# Nanobody variants against a barstar domain protein

The target was a barstar (barnase inhibitor) domain-containing protein from Erysipelotrichaceae.

Target sequence: MKRMIELDPEKIRDKTSMSEYMTQTFFPDQRITNLDALRDSLSELEDDTAIVLTPAAVHAICQNPYAYKVLMVLGKSAEENPHLRIQFRNE

Starting nanobody, numbered sequentially along the chain: EVQLLESGGGLVQPGGSLRLSCAASGRPSDIPMMAWFRQAPGKERELVSEIAVFNLKNYADSVKGRFTISRDNSKNTLYLQMNSLKPEDTAVYYCNAVVLIEDEFLQYWGQGTLVTVSS

In silico complex, binder last:
């Protein structure tokens, strides 16, 4: 089963928001408290998942250093885990 | 300090093509996004195209299908291939970069290169 998740930049604007969002969205039985924990959990993800990005979302993420670091973790994880991919959607 | 230098502007007939370049110099460690903006006389500066991490590209509706943005990361150079040029494309074209420096995003602008499309 494929999950499509549109990434909301406000959900990853800081560590607290990222922790809540990633736990609720991807890993309800885990506590994702930092980017290292996020990367480890993403490497083990087995459900086919697509992270959907719009131009507006990317623009907003690139205005927030923490959100940008989260995006880089997602991108690196997608390169390493075939169950995870980044998809671009024009609006 | 990052410096952006545009080149490739000029005078061209309608239907013609130009290729703009923007060389980034200095010591940029990470450039999440680069873009082309343009400003025609009497108008506000507008986004033409942007390219972000993961090769994610966006284009203004007025240039879709005619313009192509690209980036050569080995040379820290941004390009804009402009085909099927129209008089409405006449403007000063500006390079923009969002750079991450010590956990802070800073924006840099070039001085602009003039593109004139004249019948």
């Amino acid at each position: 089963m494929k999950r499509m998740i549109e990434l909301d930049p406000e959900k990853i604007r800081d560590k607290t928001s990222m922790s809540e969002y990633m736990t609720q969205t991807f890993f309800p039985d885990q506590r994702i408290t930092n980017l290292d924990a996020l990367r480890d959990s993403l490497s083990e993800l087995e459900d086919d998942t697509a992270i959907v990005l719009t131009p507006a979302a990317v623009h907003a993420i690139c205005q927030n250093p923490y959100a940008y670091k989260v995006l880089m973790v997602l991108g690196k994880s997608a390169e390493e885990n075939p169950h995870l991919r980044i998809q671009f959607r024009n609006e | 300090e990052v410096q952006l230098l545009e080149s490739g502007g000029g005078l061209v007939q309608p239907g013609g093509s130009l290729r703009l370049s923007c060389a980034a110099s200095g010591r940029p460690s990470d450039i999440p996004m680069m873009a082309w903006f343009r400003q025609a006389p009497g108008k506000e500066r507008e986004l033409v195209s942007e390219i972000a991490v993961f090769n994610l590209k966006n284009y203004a509706d007025s240039v879709k299908g005619r313009f192509t943005i690209s980036r050569d990361n080995s040379k820290n150079t941004l390009y804009l291939q402009m085909n099927s040029l129209k008089p409405e494309d006449t403007a000063v074209y500006y390079c923009n970069a969002v750079v991450l420096i010590e956990d802070e995003f800073l924006q840099y602008w070039g001085q602009g290169t003039l593109v004139t499309v004249s019948s």

All structures here were modeled, and every effect on binding is a prediction rather than a measurement.

## 1. Leu56 to Arg

Leu56, in the nanobody's CDR2, rested against the target's Leu53 and Phe88. With Arg there, predicted binding was essentially unchanged, and the starting design remained the parent. Arg kept the target's Phe88 and exchanged Leu53 for Val58, so its long aliphatic stem probably stood in for leucine.

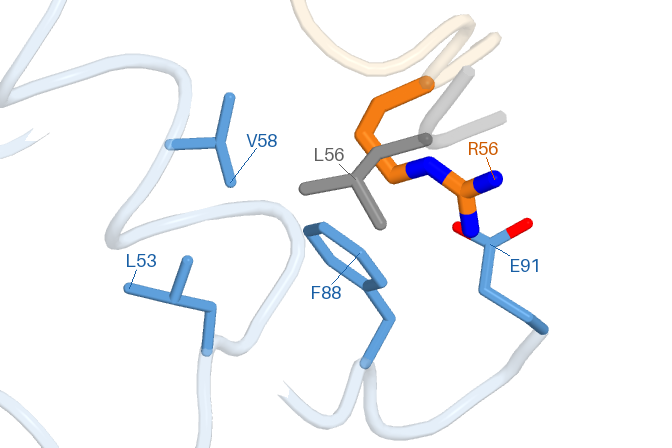
Leu56 to Arg near the target's Leu53, Val58 and Phe88, with the old side chain gray, the new one orange and target residues blue. In every panel, a dashed line is a polar contact in that particular model; some don't hold up in repeat predictions, and the text doesn't count them.

## 2. Phe105 to Leu

In CDR3, Phe105 lay across the target's Cys62, Gln63, Asn64, Pro65 and Tyr68. Leu improved predicted binding, and this variant became the parent. It touched only the target's Gln63, Asn64 and Pro65, while the nanobody's Leu100 lost Pro65. The smaller side chain may have fitted this turn between helices more comfortably, though the contacts alone do not explain the gain.

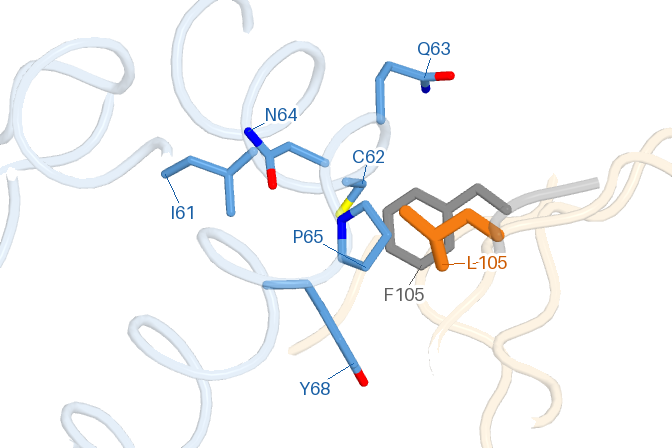
Phe105 to Leu beside the target's Cys62 through Pro65 and Tyr68.

## 3. Leu100 to Phe

Leu100, also in CDR3, contacted the target's Tyr68. The mutation left predicted binding about the same and was not kept. The ring added the target's Cys62 through Pro65, but the nanobody's Leu105 lost Asn64 and Pro65, suggesting that these side chains competed for one surface.

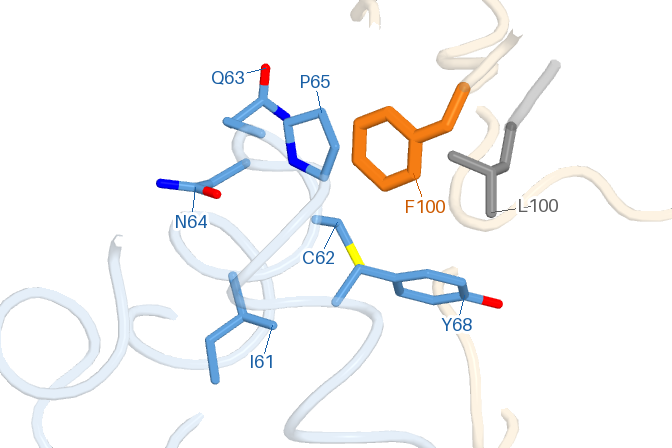
Leu100 to Phe with the target's Cys62 through Pro65 and Tyr68.

## 4. Ala52 to Leu

Ala52, in CDR2, only grazed the target's Val58 and Cys62. Predicted binding improved with Leu, which was carried forward. It settled against the target's Val58 and His59, while the nanobody's Met33 gave up its packing with His59 and Cys62. Leucine probably filled space along this helix that a methyl group could not.

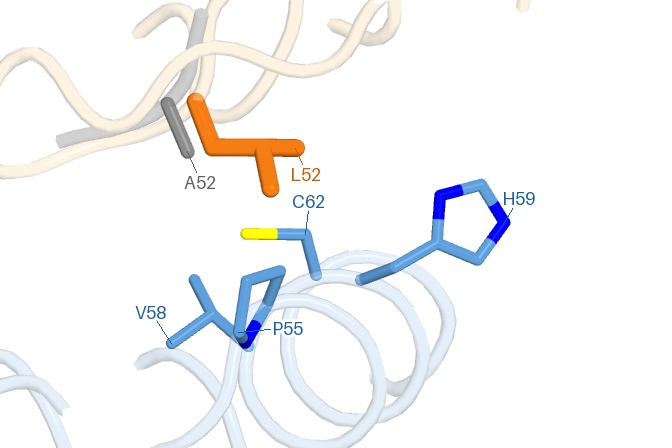
Ala52 to Leu facing the target's Val58, His59 and Cys62.

## 5. Asp30 to Met and Glu50 to Ala

Asp30, in CDR1, leaned on the target's Tyr68 and hydrogen-bonded to it; Glu50, in CDR2, hydrogen-bonded to the target's His59. Together the mutations sharply reduced predicted binding, and the parent stayed. No reliable binding arrangement emerged. Neither replacement could reproduce a carboxylate's hydrogen bonding, a plausible cause, although their separate effects are unknown.

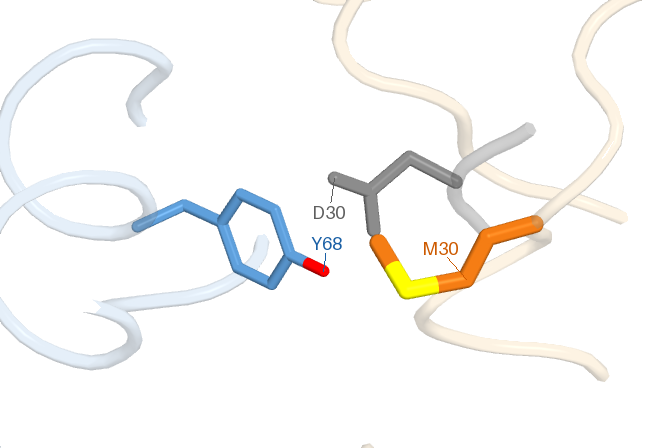
Asp30 to Met near the target's Tyr68, with the variant laid onto the parent's pose.

## 6. Met33 to His and Leu100 to Asp

Met33, in CDR1, brushed the target's His59 and Gln63, and Leu100 sat against the target's Tyr68. Predicted binding was greatly reduced, so both mutations were dropped. The nanobody could not be placed with confidence. Burying a charge against the tyrosine ring may have been costly, but His33 could equally have contributed.

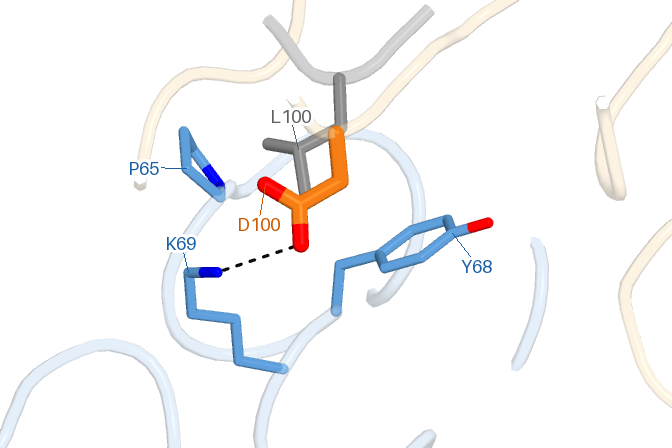
Leu100 to Asp near the target's Pro65, Tyr68 and Lys69.

## 7. Leu100 to Phe

The parent now carried Leu52, and its Leu100 still touched the target's Tyr68. In this background Phe reduced predicted binding and was discarded. It reached the target's Cys62, Asn64, Pro65 and Tyr68, so the contacts offer no clear explanation. In neither background did the ring's wider footprint bring a benefit.

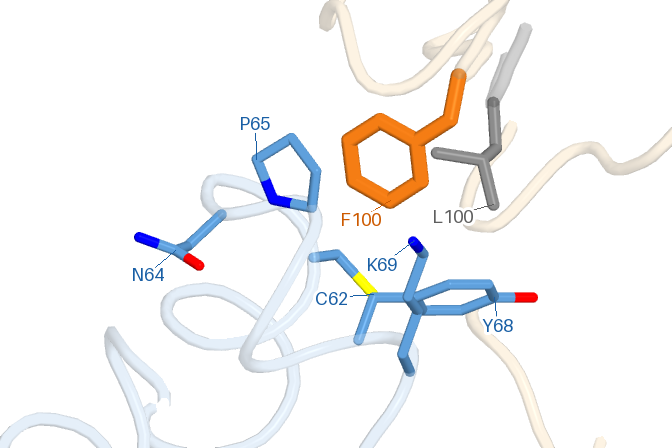
Leu100 to Phe among the target's Cys62, Asn64, Pro65, Tyr68 and Lys69.

## 8. Asn58 to Ile

Asn58, in CDR2, made only glancing contact with the target's Pro55. Ile gave improved predicted binding and a new parent. It sat squarely against that proline, whose nonpolar ring presumably suited a hydrocarbon side chain better than an amide.

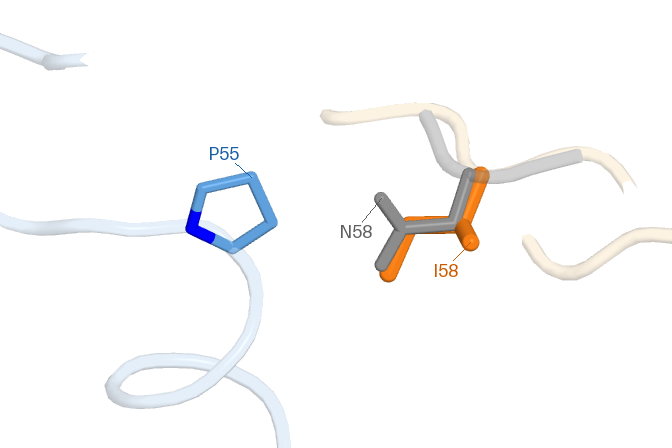
Asn58 to Ile beside the target's Pro55.

## 9. Leu105 to Val

Leu105 covered the target's Gln63, Asn64 and Pro65. Shortening it to Val greatly reduced predicted binding, and Leu stayed. Val missed the target's Asn64. In CDR1, Asp30 lost its hydrogen bond and packing with the target's Tyr68, and Pro32 lost Cys62, although the nanobody's Val53 gained Leu71. The mutation seems to have unsettled a neighboring loop.

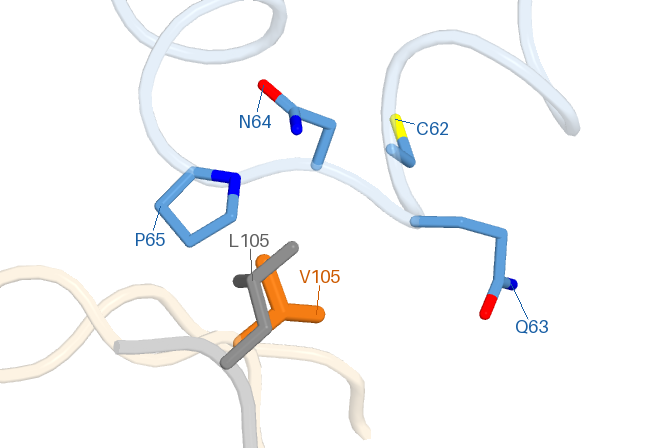
Leu105 to Val alongside the target's Cys62 through Pro65.

## 10. Leu52 to Val

Leu52 rested on the target's Val58 and His59. A large reduction in predicted binding followed, and the parent was retained. Val reached only the target's Val58; the nanobody's Met33 recovered His59, while its Leu56 lost Pro55. Like alanine, valine was probably too short for this space.

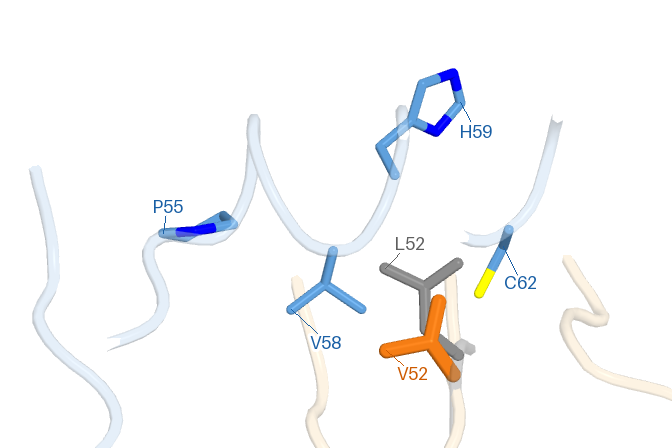
Leu52 to Val with the target's Pro55, Val58, His59 and Cys62.

## 11. Val53 to Ile

Val53, in CDR2, nestled against the target's Tyr68 and Met72. Ile reduced predicted binding and was not adopted. It touched the target's Val58, Cys62, Tyr68 and Leu71 but no longer Met72, and the nanobody's Phe54 and Leu56 lost Met72 and Pro55, respectively. The extra carbon may have nudged the loop out of place.

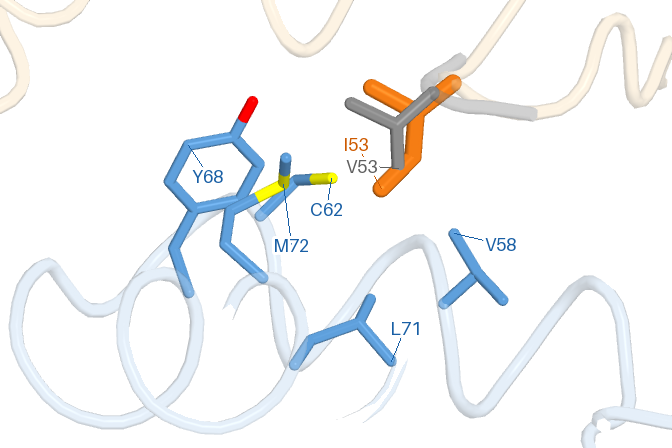
Val53 to Ile among the target's Val58, Cys62, Tyr68, Leu71 and Met72.

## 12. Leu105 to Ile

Here Leu105, which spanned the target's Gln63 through Pro65, was exchanged for its isomer. Predicted binding was reduced, leaving the parent in place. Ile held only the target's Pro65, though the nanobody's Phe54 picked up Leu53. Ile and Val both branch at the beta carbon, a shape that apparently fitted this turn less well than leucine's.

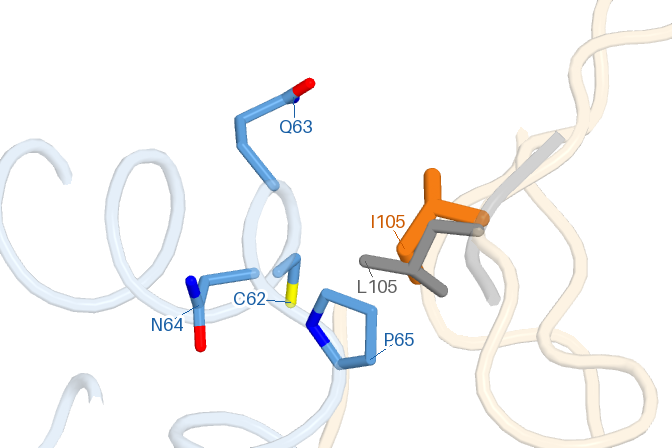
Leu105 to Ile next to the target's Cys62 through Pro65.

## 13. Val53 to Trp

Val53 again began against the target's Tyr68 and Met72. With Trp, predicted binding was much reduced, and Val was kept. The pose shifted, putting the indole on the target's Leu71 and Met72. The nanobody's Met33 and Ile58 gained the target's Cys62 and Phe88, respectively, and its Val98 backbone hydrogen-bonded to Tyr68. However, its Asp30 lost Tyr68 and its Pro32 lost Cys62. As with Ile, the site seemed to lack room for more bulk.

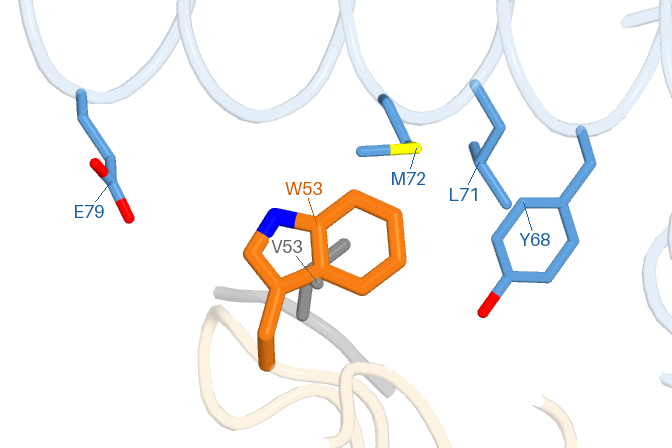
Val53 to Trp near the target's Tyr68, Leu71 and Met72, with the parent laid onto the variant's pose.

## 14. Leu52 to Lys

Leu52 lay against the target's Val58 and His59. Lys reduced predicted binding severely and was set aside. The modeled complex had no dependable orientation. Lysine had the length, but its charge was probably hard to bury against this largely nonpolar helix face.

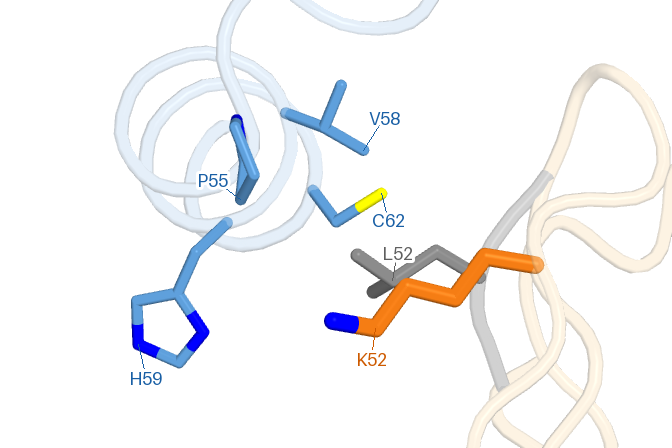
Leu52 to Lys near the target's Pro55, Val58, His59 and Cys62.

## 15. Phe54 to Leu

Phe54, in CDR2, sat among the target's helical Leu71, Met72 and Gly75 and its strand residues Ile86 and Phe88. Predicted binding was strongly reduced by Leu, and the parent stood. Leu retained only the target's Leu71 and Phe88, while the nanobody's Leu52 lost His59 and its Ile58 lost Pro55. The broad ring had likely filled this hydrophobic hollow and steadied the loop.

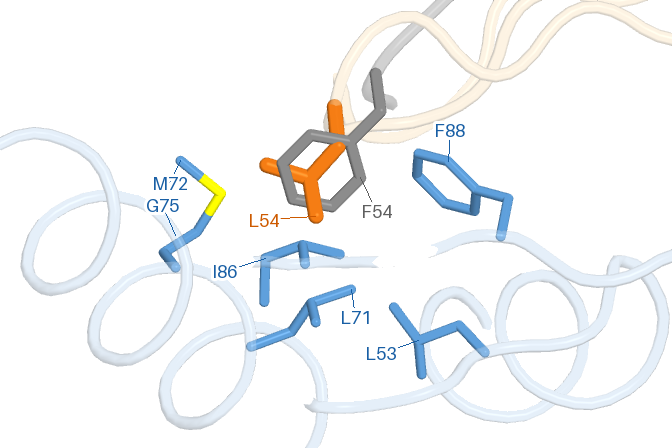
Phe54 to Leu with the target's Leu71, Met72, Gly75, Ile86 and Phe88.

## 16. Glu50 to Leu and Phe54 to Tyr

Glu50 hydrogen-bonded to the target's His59, and Phe54 occupied the hollow between helix and strand. The pair reduced predicted binding, and neither was kept. The nanobody adopted a different pose in which neither new residue consistently touched the target. The lost hydrogen bond, a hydroxyl in a nonpolar site, or both could have been responsible.

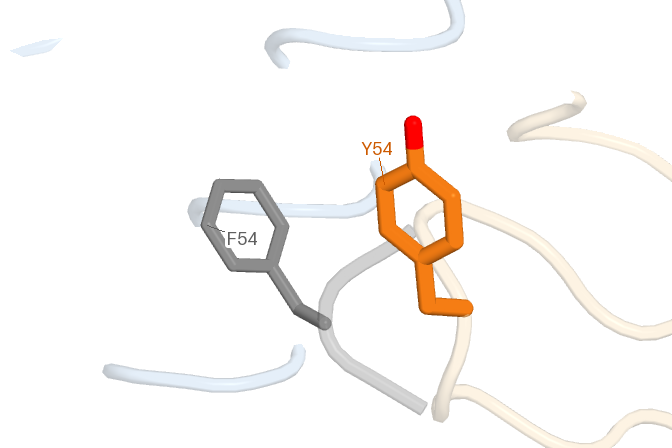
Phe54 to Tyr, with the parent laid onto the variant's pose and no target residue close enough to draw.

## 17. Leu56 to Val and Val98 to Leu

Leu56 contacted the target's Pro55 and Val58, while Val98, in CDR3, skimmed the target's Cys62. This variant improved predicted binding, and both mutations were kept. Val56 held its predecessor's contacts and added the target's Phe88, Leu98 lightly touched Cys62 and Gln63, and the nanobody's Leu52 gained Cys62. CDR2 may have seated more snugly, but neither mutation can be credited alone.

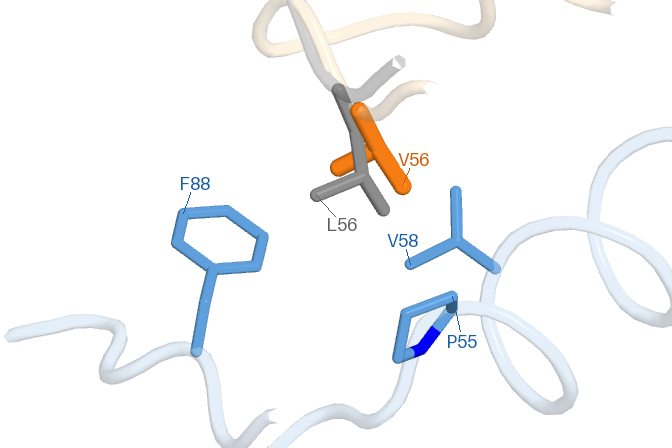
Leu56 to Val beside the target's Pro55, Val58 and Phe88.

## What the target wants from a binder

The best design overall was variant 17, carrying Leu52, Val56, Ile58, Leu98 and Leu105. Its predicted binding was greatly improved over the start, and its interface was modeled with confidence.

Final sequence: EVQLLESGGGLVQPGGSLRLSCAASGRPSDIPMMAWFRQAPGKERELVSEILVFNVKIYADSVKGRFTISRDNSKNTLYLQMNSLKPEDTAVYYCNALVLIEDELLQYWGQGTLVTVSS

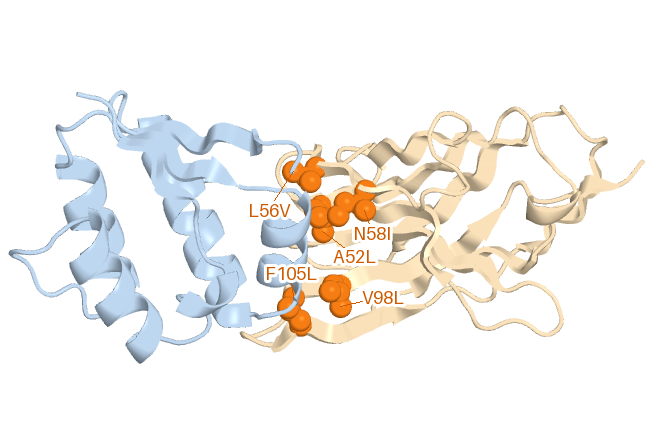
The final complex, with the target pale blue, the nanobody pale orange and side chains that differ from the start as orange spheres.

The predictions favor closely fitted hydrophobic side chains in CDR2: Leu52 on the target's Val58, His59 and Cys62; a small Val53 against Tyr68 and Met72; aromatic Phe54 among Leu71, Met72, Gly75 and Phe88; and Ile58 on Pro55. Nanobody position 56, Val in the final design, appeared more tolerant. In CDR3 they favor Leu100 on the target's Pro65 and Tyr68, and Leu105 on Gln63 through Pro65.

The nanobody's Pro32 also rested on the target's Cys62 and Tyr68, and its acidic residues supplied the polar links: Asp30 and Glu50 hydrogen-bonded to the target's Tyr68 and His59, respectively, and Asp103 formed a salt bridge with Lys69. These seem worth preserving, although none was tested alone.

In the nanobody, the predictions argue against short or charged residues at 52, added bulk at 53, losing the ring at 54, Phe at 100 and beta branching at 105. A side chain that touched more of the target was often no better, especially when its neighbors lost their own contacts.